Scientist: How does an antibody grip a surface where aspartates crowd around a hydrophobic patch? That is the problem posed by this barstar family protein from Enterobacterales.

The target is: MIFKFYEKYPSLDISQVFCARIDPEIRLSSELLKSFYYLLWFPGYFGFNWDALNDCLCDLSWIDSKKIVIIHEKLPELLDGEKVIYLDILSHAVLSWQDDNALDFEVYFKQEDKQQIEELLTLAKRNEESKG

The starting Fv is: VH: EVQLQQSGAELVRAGSSVKMSCKASGYTYTSQNINWVKQRPGQGLEWIGYIDLDNGVTKYNEKFKGKTTLTVDKSSSTAYMQLRSLTSEDSAVYFCARPLGYGSFGALAYWGQGTTLTVSS VL: DIQMTQTTSSLSASLGDRVTISCRASQDIRKRLNWYQQKPDGTVSLLIYYASKLQSGVPSRFSGSGSGTDYSLTISNLEQEDIATYFCQQKRGGPMTFGGGTKLEIK

This is the structural model for those sequences.
């Protein structure tokens, strides 16, 4: 499992965990990118596009914590293609940190969104395989 | 199939400007960044910057700020690079390149054929 | 900026040889290291990404290894078509940067 799915909001020890809660009312990718910039203290050179988000989520060296958690109460209502891109970036970041073993990086979604998220991730994988 | 088709070779006078293109085709839901790379004869590769085909966001290598302007025509999936105040230092082959996807850590999987620029005095 | 160094600028080897090309980063790049091949006609293609992952369609005689600051590309059983210049490239931080290249010739 790449993402964690919850029914009850997870109980986190905020003294040990750097937590970022994604606003469920976000409807624009620009709002989402700006939200990440502030929540995760992205550097001032952040480019406010998907590639920049990917780069920053795979770095996070400016945060002095061994565990970072991103929590969604709702998958943001972006354009469908943007949802695929966003989820692909998050899944890559989770896998990157598992491979690197330098940071415990976790992404939470609500259980009721699980099926939609898995379908979008399947689409993202299929699109990568059909590049060409 | 993802392809990047670049405009043809250019011969221009020093002091002028040039604008070259990179047309993206093929299906992708991955990175929309078109990266530009300079290669002078007998020298290595230098990253110039990128432009996002979808929303036009740019990022430049500081070395190339003021020299280059990247633009996009979203309707034709075409990125453009304009070079200003040309000198002999700008004579090079210019590539556009596109990442494989976010899982590739930004690796440039797709490359255009290159545009040769020759700047005459 | 992270500097990428390929100390060997050119290399000659015989068909069938095993060839290793080295690349060093000025700081830890956490395997965010890619290898590119540029054929004599100027064509550039991706060979290896994330230090060791083989790009689709690349022959299995190509392999990559390394971690931290030290990386290498290995070509086993060298073939005529492997005449090319090989570049490493980091995508860890700052502007992406390339090594100076290693030109491979077959004798």
């Amino acid at each position: 499992m790449i993402f964690k799915f919850y029914e009850k909001y997870p109980s986190l020890d905020i003294s040990q965990v750097f937590c970022a809660r994604i606003d469920p009312e976000i409807r624009l990718s620009s709002e989402l990118l700006k939200s990440f910039y502030y929540l995760l203290w992205f550097p001032g050179y952040f480019g406010f596009n998907w590639d920049a988000l990917n780069d920053c989520l795979c770095d996070l060296s400016w945060i002095d914590s061994k565990k970072i958690v991103i929590i969604h109460e709702k998958l943001p209502e972006l354009l469908d293609g943007e949802k695929v891109i966003y989820l692909d970036i998050l899944s890559h970041a989770v896998l990157s940190w598992q491979d690197d073993n330098a940071l415990d990086f976790e992404v939470y979604f609500k259980q009721e969104d699980k099926q939609q998220i898995e379908e979008l991730l399947t689409l993202a994988k299929r699109n990568e395989e059909s590049k060409g | 199939e993802v392809q990047l088709q670049q405009s043809g070779a250019e011969l221009v006078r020093a002091g002028s400007s040039v604008k070259m293109s990179c047309k993206a085709s093929g299906y992708t839901y991955t990175s929309q960044n078109i990266n530009w790379v300079k290669q002078r004869p007998g020298q290595g590769l230098e990253w110039i910057g990128y432009i996002d085909l979808d929303n036009g966001v740019t990022k430049y290598n500081e070395k190339f700020k003021g020299k280059t302007t990247l633009t996009v025509d979203k309707s034709s999936s075409t990125a453009y690079m304009q070079l200003r105040s040309l000198t002999s230092e700008d004579s090079a082959v210019y590539f556009c390149a596109r990442p494989l996807g976010y899982g590739s850590f930004g690796a440039l999987a797709y490359w255009g054929q290159g545009t040769t620029l020759t700047v005459s005095s | 900026d992270i500097q990428m160094t390929q100390t060997t600028s050119s290399l000659s080897a015989s068909l069938g040889d095993r060839v290793t090309i080295s690349c060093r980063a000025s700081q830890d790049i956490r395997k965010r290291l890619n290898w590119y091949q540029q054929k004599p006609d100027g064509t550039v293609s991706l060979l290896i990404y994330y230090a060791s992952k083989l790009q689709s369609g690349v022959p299995s005689r190509f392999s990559g290894s390394g971690s931290g600051t030290d990386y290498s590309l290995t070509i086993s059983n060298l073939e005529q078509e492997d005449i090319a210049t090989y570049f490493c490239q980091q995508k860890r931080g700052g502007p992406m940067t390339f090594g100076g290249g290693t030109k491979l010739e077959i004798k």

Colleague: All structures and binding outcomes here are a model's predictions, plausible perhaps, but unmeasured. Numbering runs sequentially along each chain, with antibody residues marked VH or VL. Each candidate is compared with its parent, the best design so far.

Scientist: What does VH Y29F/Y50M/G101A do?

Colleague: Predicted binding is much weaker. In the parent, VH Y29 rests against target G81 and N127, while the other two positions only graze the target. The candidate has no reliable pose, so the cause is unclear.

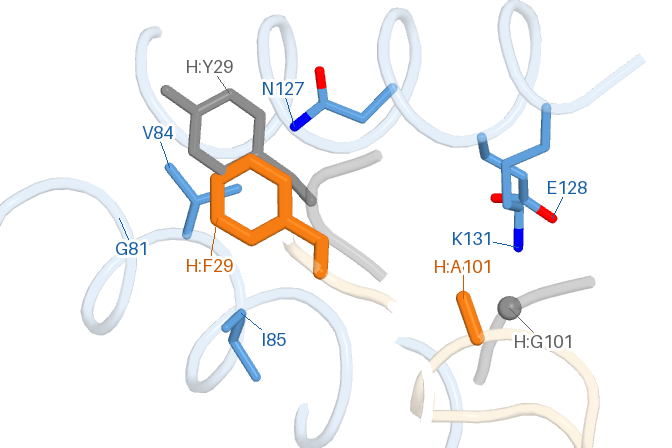
VH Y29F/G101A near target G81, N127 and K131, with old side chains gray, new ones orange and target residues blue. Only one of the repeated predictions is pictured each time, with dashes for its possible hydrogen bonds; a bond that most other predictions lack is treated as absent in the text.

Scientist: And VH S31Y/D52T/L100E?

Colleague: The modelled interface deteriorates. The parent's VH S31 hydrogen-bonds to target D51, and VH L100 makes a backbone hydrogen bond to target K131. Tyrosine may be too bulky to replace serine, though the new arrangement is uncertain.

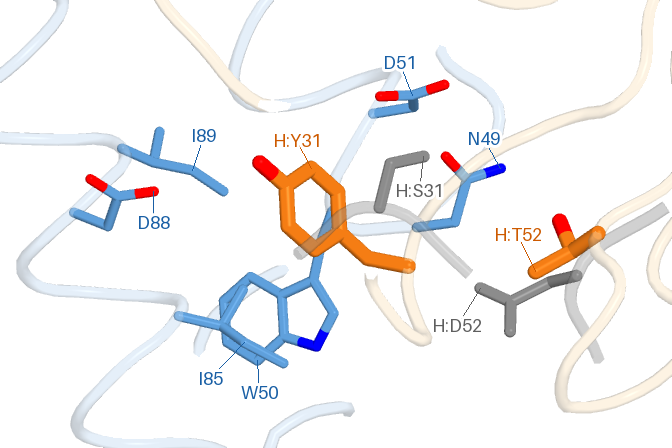
VH S31Y/D52T near target N49, W50 and D51.

Scientist: What about VH N33Q/P99S with VL K91R?

Colleague: That is far less likely to bind, by the model. VH N33 hydrogen-bonds to target N49 and D51, and VL K91 pairs with target D55. The longer glutamine might fit poorly, but no dependable structure confirms it.

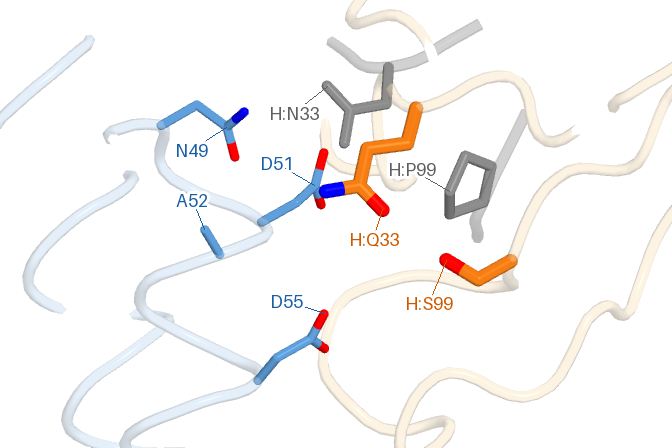
VH N33Q/P99S near target N49, D51 and D55.

Scientist: What follows from VH S31K/G103F/Y110Q?

Colleague: Predicted binding is sharply reduced. The serine that bonds to target D51 is gone, and a ring replaces a glycine lying close to target H92 and E128. Crowding is possible, but the pose is too uncertain to tell.

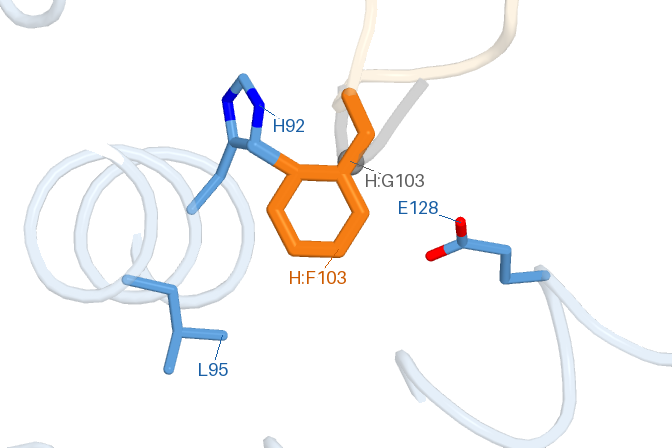
VH G103F near target H92, L95 and E128.

Scientist: How does VH Y110R with VL R30Q/R92Y fare?

Colleague: Predicted binding is weaker. VL R30 and R92 form salt bridges to target D100 and D59, which neutral replacements cannot make. That may explain it, although the candidate's placement is unresolved.

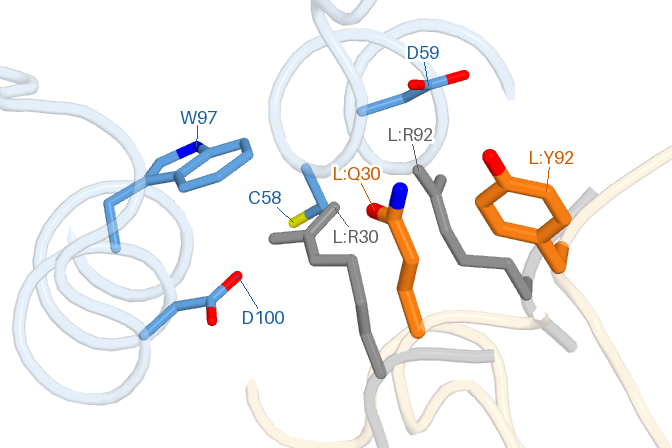
VL R30Q/R92Y near target C58, D59, W97 and D100.

Scientist: And VH P99G with VL K91R/M96I?

Colleague: Predicted binding is essentially unchanged, so the parent stays. VL R91 keeps the lysine's salt bridge to target D55, suggesting that either cation serves. The other two positions make no lasting target contact before or after.

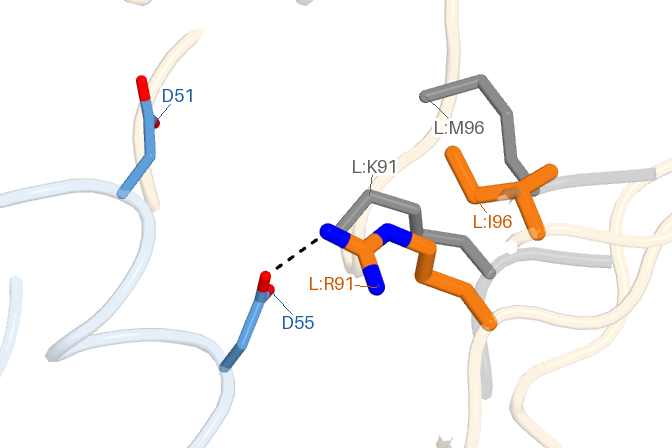
VL K91R/M96I near target D51 and D55.

Scientist: What happens with VH Y27F/Y29E/Y102G?

Colleague: The model makes this candidate less likely to bind. VH Y102 lies against target W50, D51, N54, I85 and I89, and glycine would presumably leave that patch uncovered. The VH Y29 ring goes too, and no trustworthy pose emerges to separate the effects.

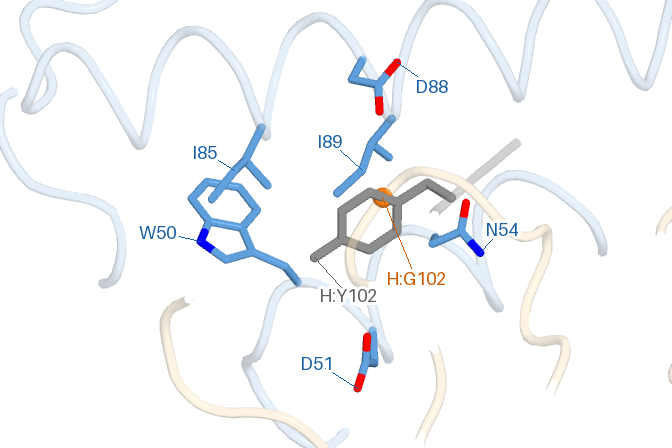
VH Y102G near target W50, I85 and I89.

Scientist: What about VH N33V/V57S/Y102F?

Colleague: The modelled interface improves greatly, and this becomes the parent. VH V33 gives up asparagine's hydrogen bonds but still touches target D51. VH S57 replaces valine's packing on target G47 with hydrogen bonds to that residue's backbone and to target N49. VH F102 covers the same patch as tyrosine and adds a backbone hydrogen bond to target N54.

A ring without a hydroxyl may suit those greasy residues, though no single change can take the credit. The gain comes despite VL R30 and R32 each losing a hydrogen bond, and VH D52 sitting near the like charge of target D51.

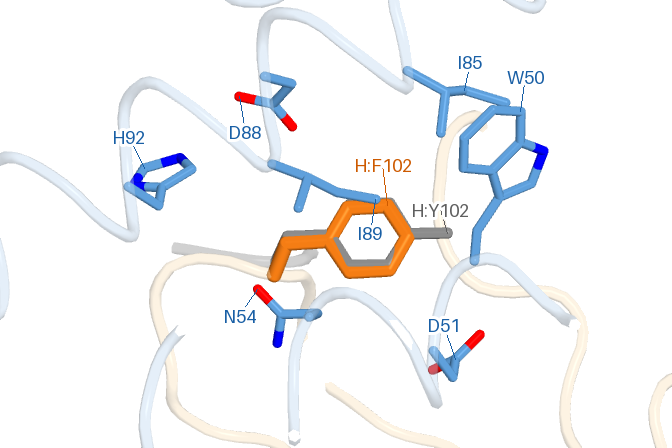
VH Y102F near target W50, N54, I85 and I89.

Scientist: How does VH P99K/G101N with VL G93R do?

Colleague: Predicted binding is stronger, and all three changes carry forward. The old residues make little or no contact. Now VH K99 forms a salt bridge with target D51 and a hydrogen bond to target N54, VH N101 leans on target E128, and VL R93 hydrogen-bonds to target S61. Added positive charge plausibly suits this acidic surface, even as VL R30 slips off target W97.

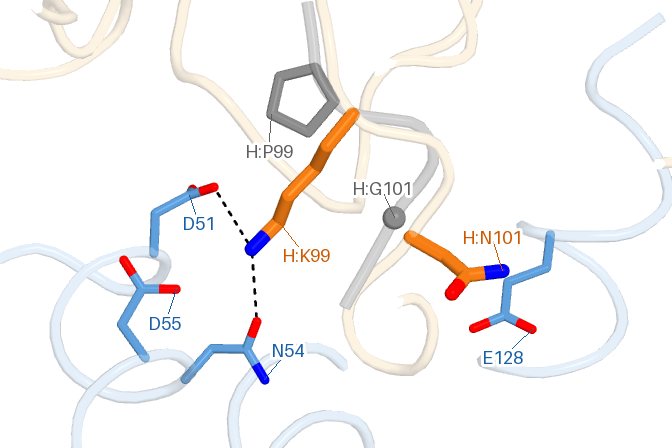
VH P99K/G101N near target D51, N54, D55 and E128.

Scientist: And VL P95Q alone?

Colleague: Predicted binding is improved, making this the new parent. Neither residue steadily touches the target, so the effect is probably indirect, perhaps through loop shape. VL R30 regains its contact with target W97 and its hydrogen bond to the target C58 backbone. VL R32 settles against target C58 but loses its salt bridge to target D100.

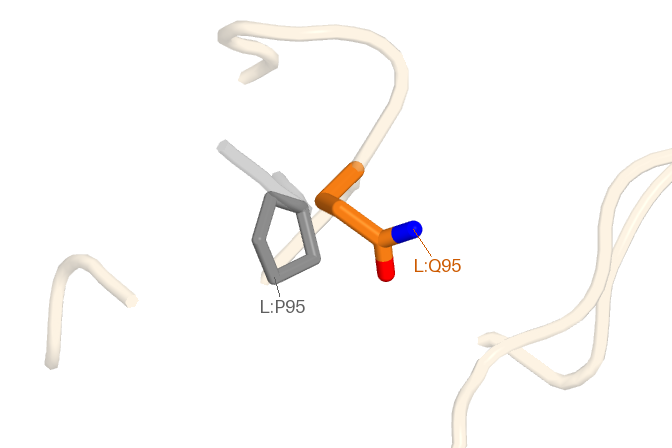
VL P95Q, with no target residue near enough to draw.

Scientist: What does VH Q32K do?

Colleague: The modelled interface holds about level, and the parent is kept. Glutamine and lysine both merely brush target D51, so the extra charge finds no firm partner.

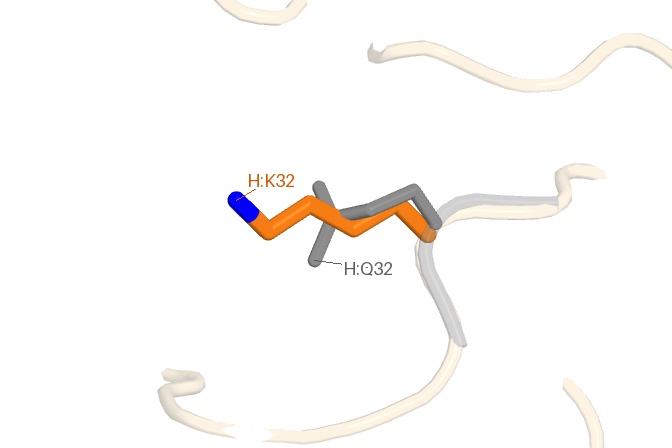
VH Q32K, with no target residue within drawing range.

Scientist: What about VH S31E/Y50F with VL R93K?

Colleague: Predicted binding is far weaker. VH E31 replaces a hydrogen bond to target D51 with a nearby negative charge, probably repulsive. VH F50 lacks the hydroxyl that bonds to target N49 in the parent. VL K93 rests on target Y45, as the parent's arginine now does. New salt bridges from VL K91 and R92 apparently cannot compensate.

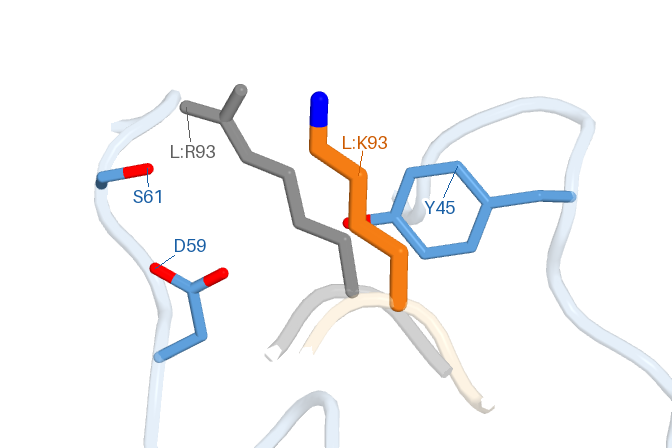
VL R93K near target Y45, D59 and S61.

Scientist: And VH N101G/F102Y/F105Y?

Colleague: The modelled interface deteriorates markedly. VH G101 loses target E128, and VH Y105 keeps target S96 but loses C58. VH Y102 leaves target D51, and its backbone bond moves from target N54 to H92. VH K99 also lets go of target N54. The added hydroxyls may disturb the loop's seating despite new salt bridges elsewhere, though the glycine could contribute.

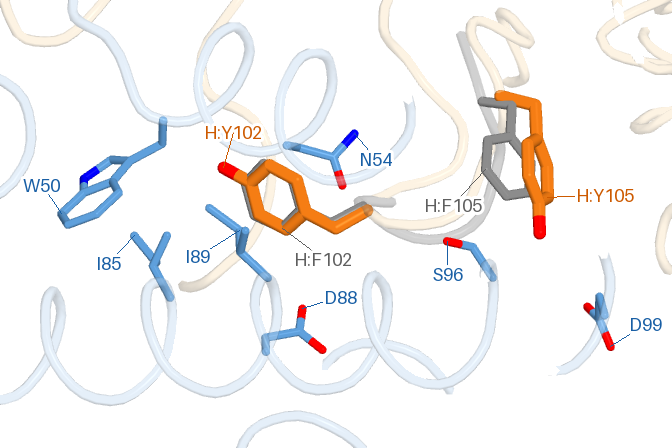
VH F102Y/F105Y near target W50, N54, I89 and S96.

Scientist: How does VH S31Y/K59Y/G103H fare?

Colleague: By the model, it is much less likely to bind. VH Y31 loses serine's bond to target D51, and VH Y59 trades a hydrogen bond to the target Y45 backbone for packing. VH H103 gains bonds to target D88 and H92, but VH K99 loses target N54. The lost bonds seem to matter more than the new ones.

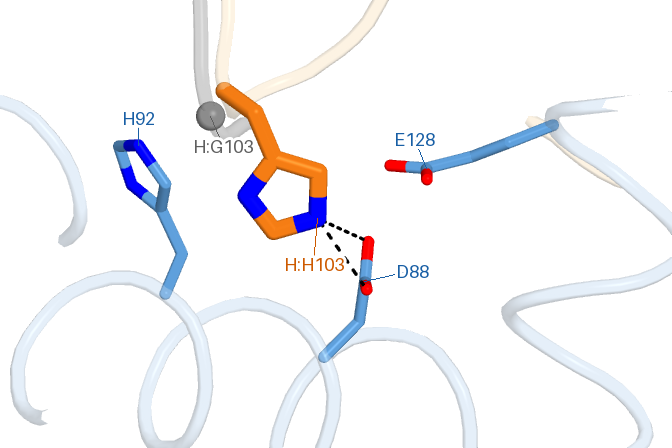
VH G103H near target D88, H92 and E128.

Scientist: What happens with VH V33K/F102S and VL R93N?

Colleague: Predicted binding is greatly reduced. In the parent, VH V33 touches target D51, VH F102 covers the hydrophobic patch, and VL R93 lies on target Y45. Serine is probably too small and polar to replace the ring, but there is no reliable pose to check.

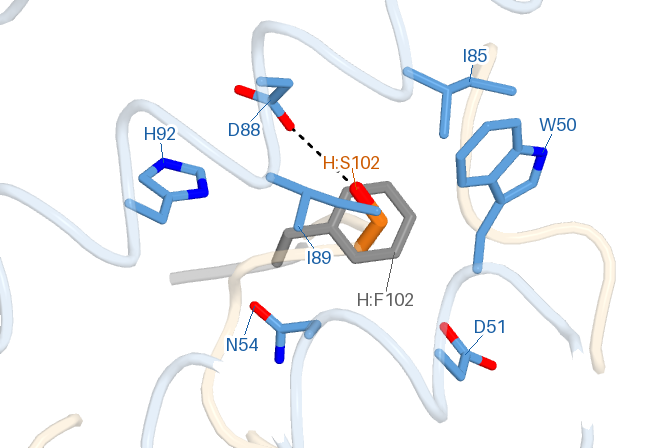
VH F102S near target W50, N54, I85 and I89.

Scientist: Which design comes out best overall?

Colleague: The one carrying VH N33V/V57S/P99K/G101N/Y102F and VL G93R/P95Q. Its predicted binding is far stronger than the starting Fv's, and its interface is modelled with confidence.

Its sequence is: VH: EVQLQQSGAELVRAGSSVKMSCKASGYTYTSQVINWVKQRPGQGLEWIGYIDLDNGSTKYNEKFKGKTTLTVDKSSSTAYMQLRSLTSEDSAVYFCARKLNFGSFGALAYWGQGTTLTVSS VL: DIQMTQTTSSLSASLGDRVTISCRASQDIRKRLNWYQQKPDGTVSLLIYYASKLQSGVPSRFSGSGSGTDYSLTISNLEQEDIATYFCQQKRRGQMTFGGGTKLEIK

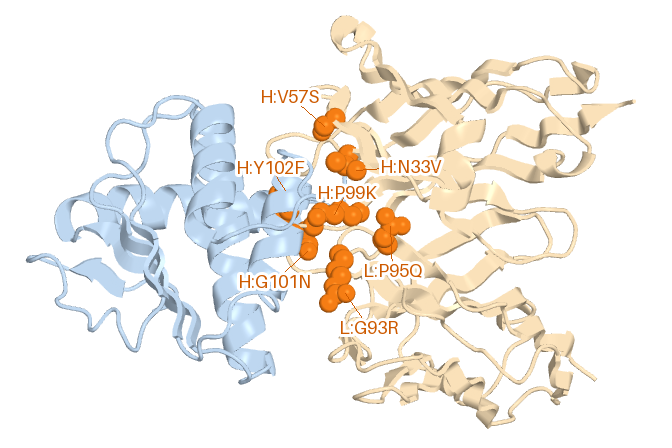
The final complex, with the target pale blue, the binder pale orange and side chains that differ from the start as orange spheres.

Scientist: So what does this target want from a binder?

Colleague: The predictions favor phenylalanine at VH 102 over target W50, I85 and I89, and another at VH 105 against target C58 and S96. Around these they favor cations that reach carboxylates: VH K99 for target D51, lysine or arginine at VL 91 for target D55, and VL R30 for target D100. Hydroxyls complete the rim, with VH S31 bonding to target D51, and VH Y50 and S57 to target N49. Compact VH V33 fits against target D51, and VL Q95 appears to help indirectly.

Most changes come in groups, so individual preferences remain inferences. Still, the predictions argue against bulky or charged residues at VH 31, large rings at VH 103, shrinking VH 102, and adding hydroxyls to the two central phenylalanines.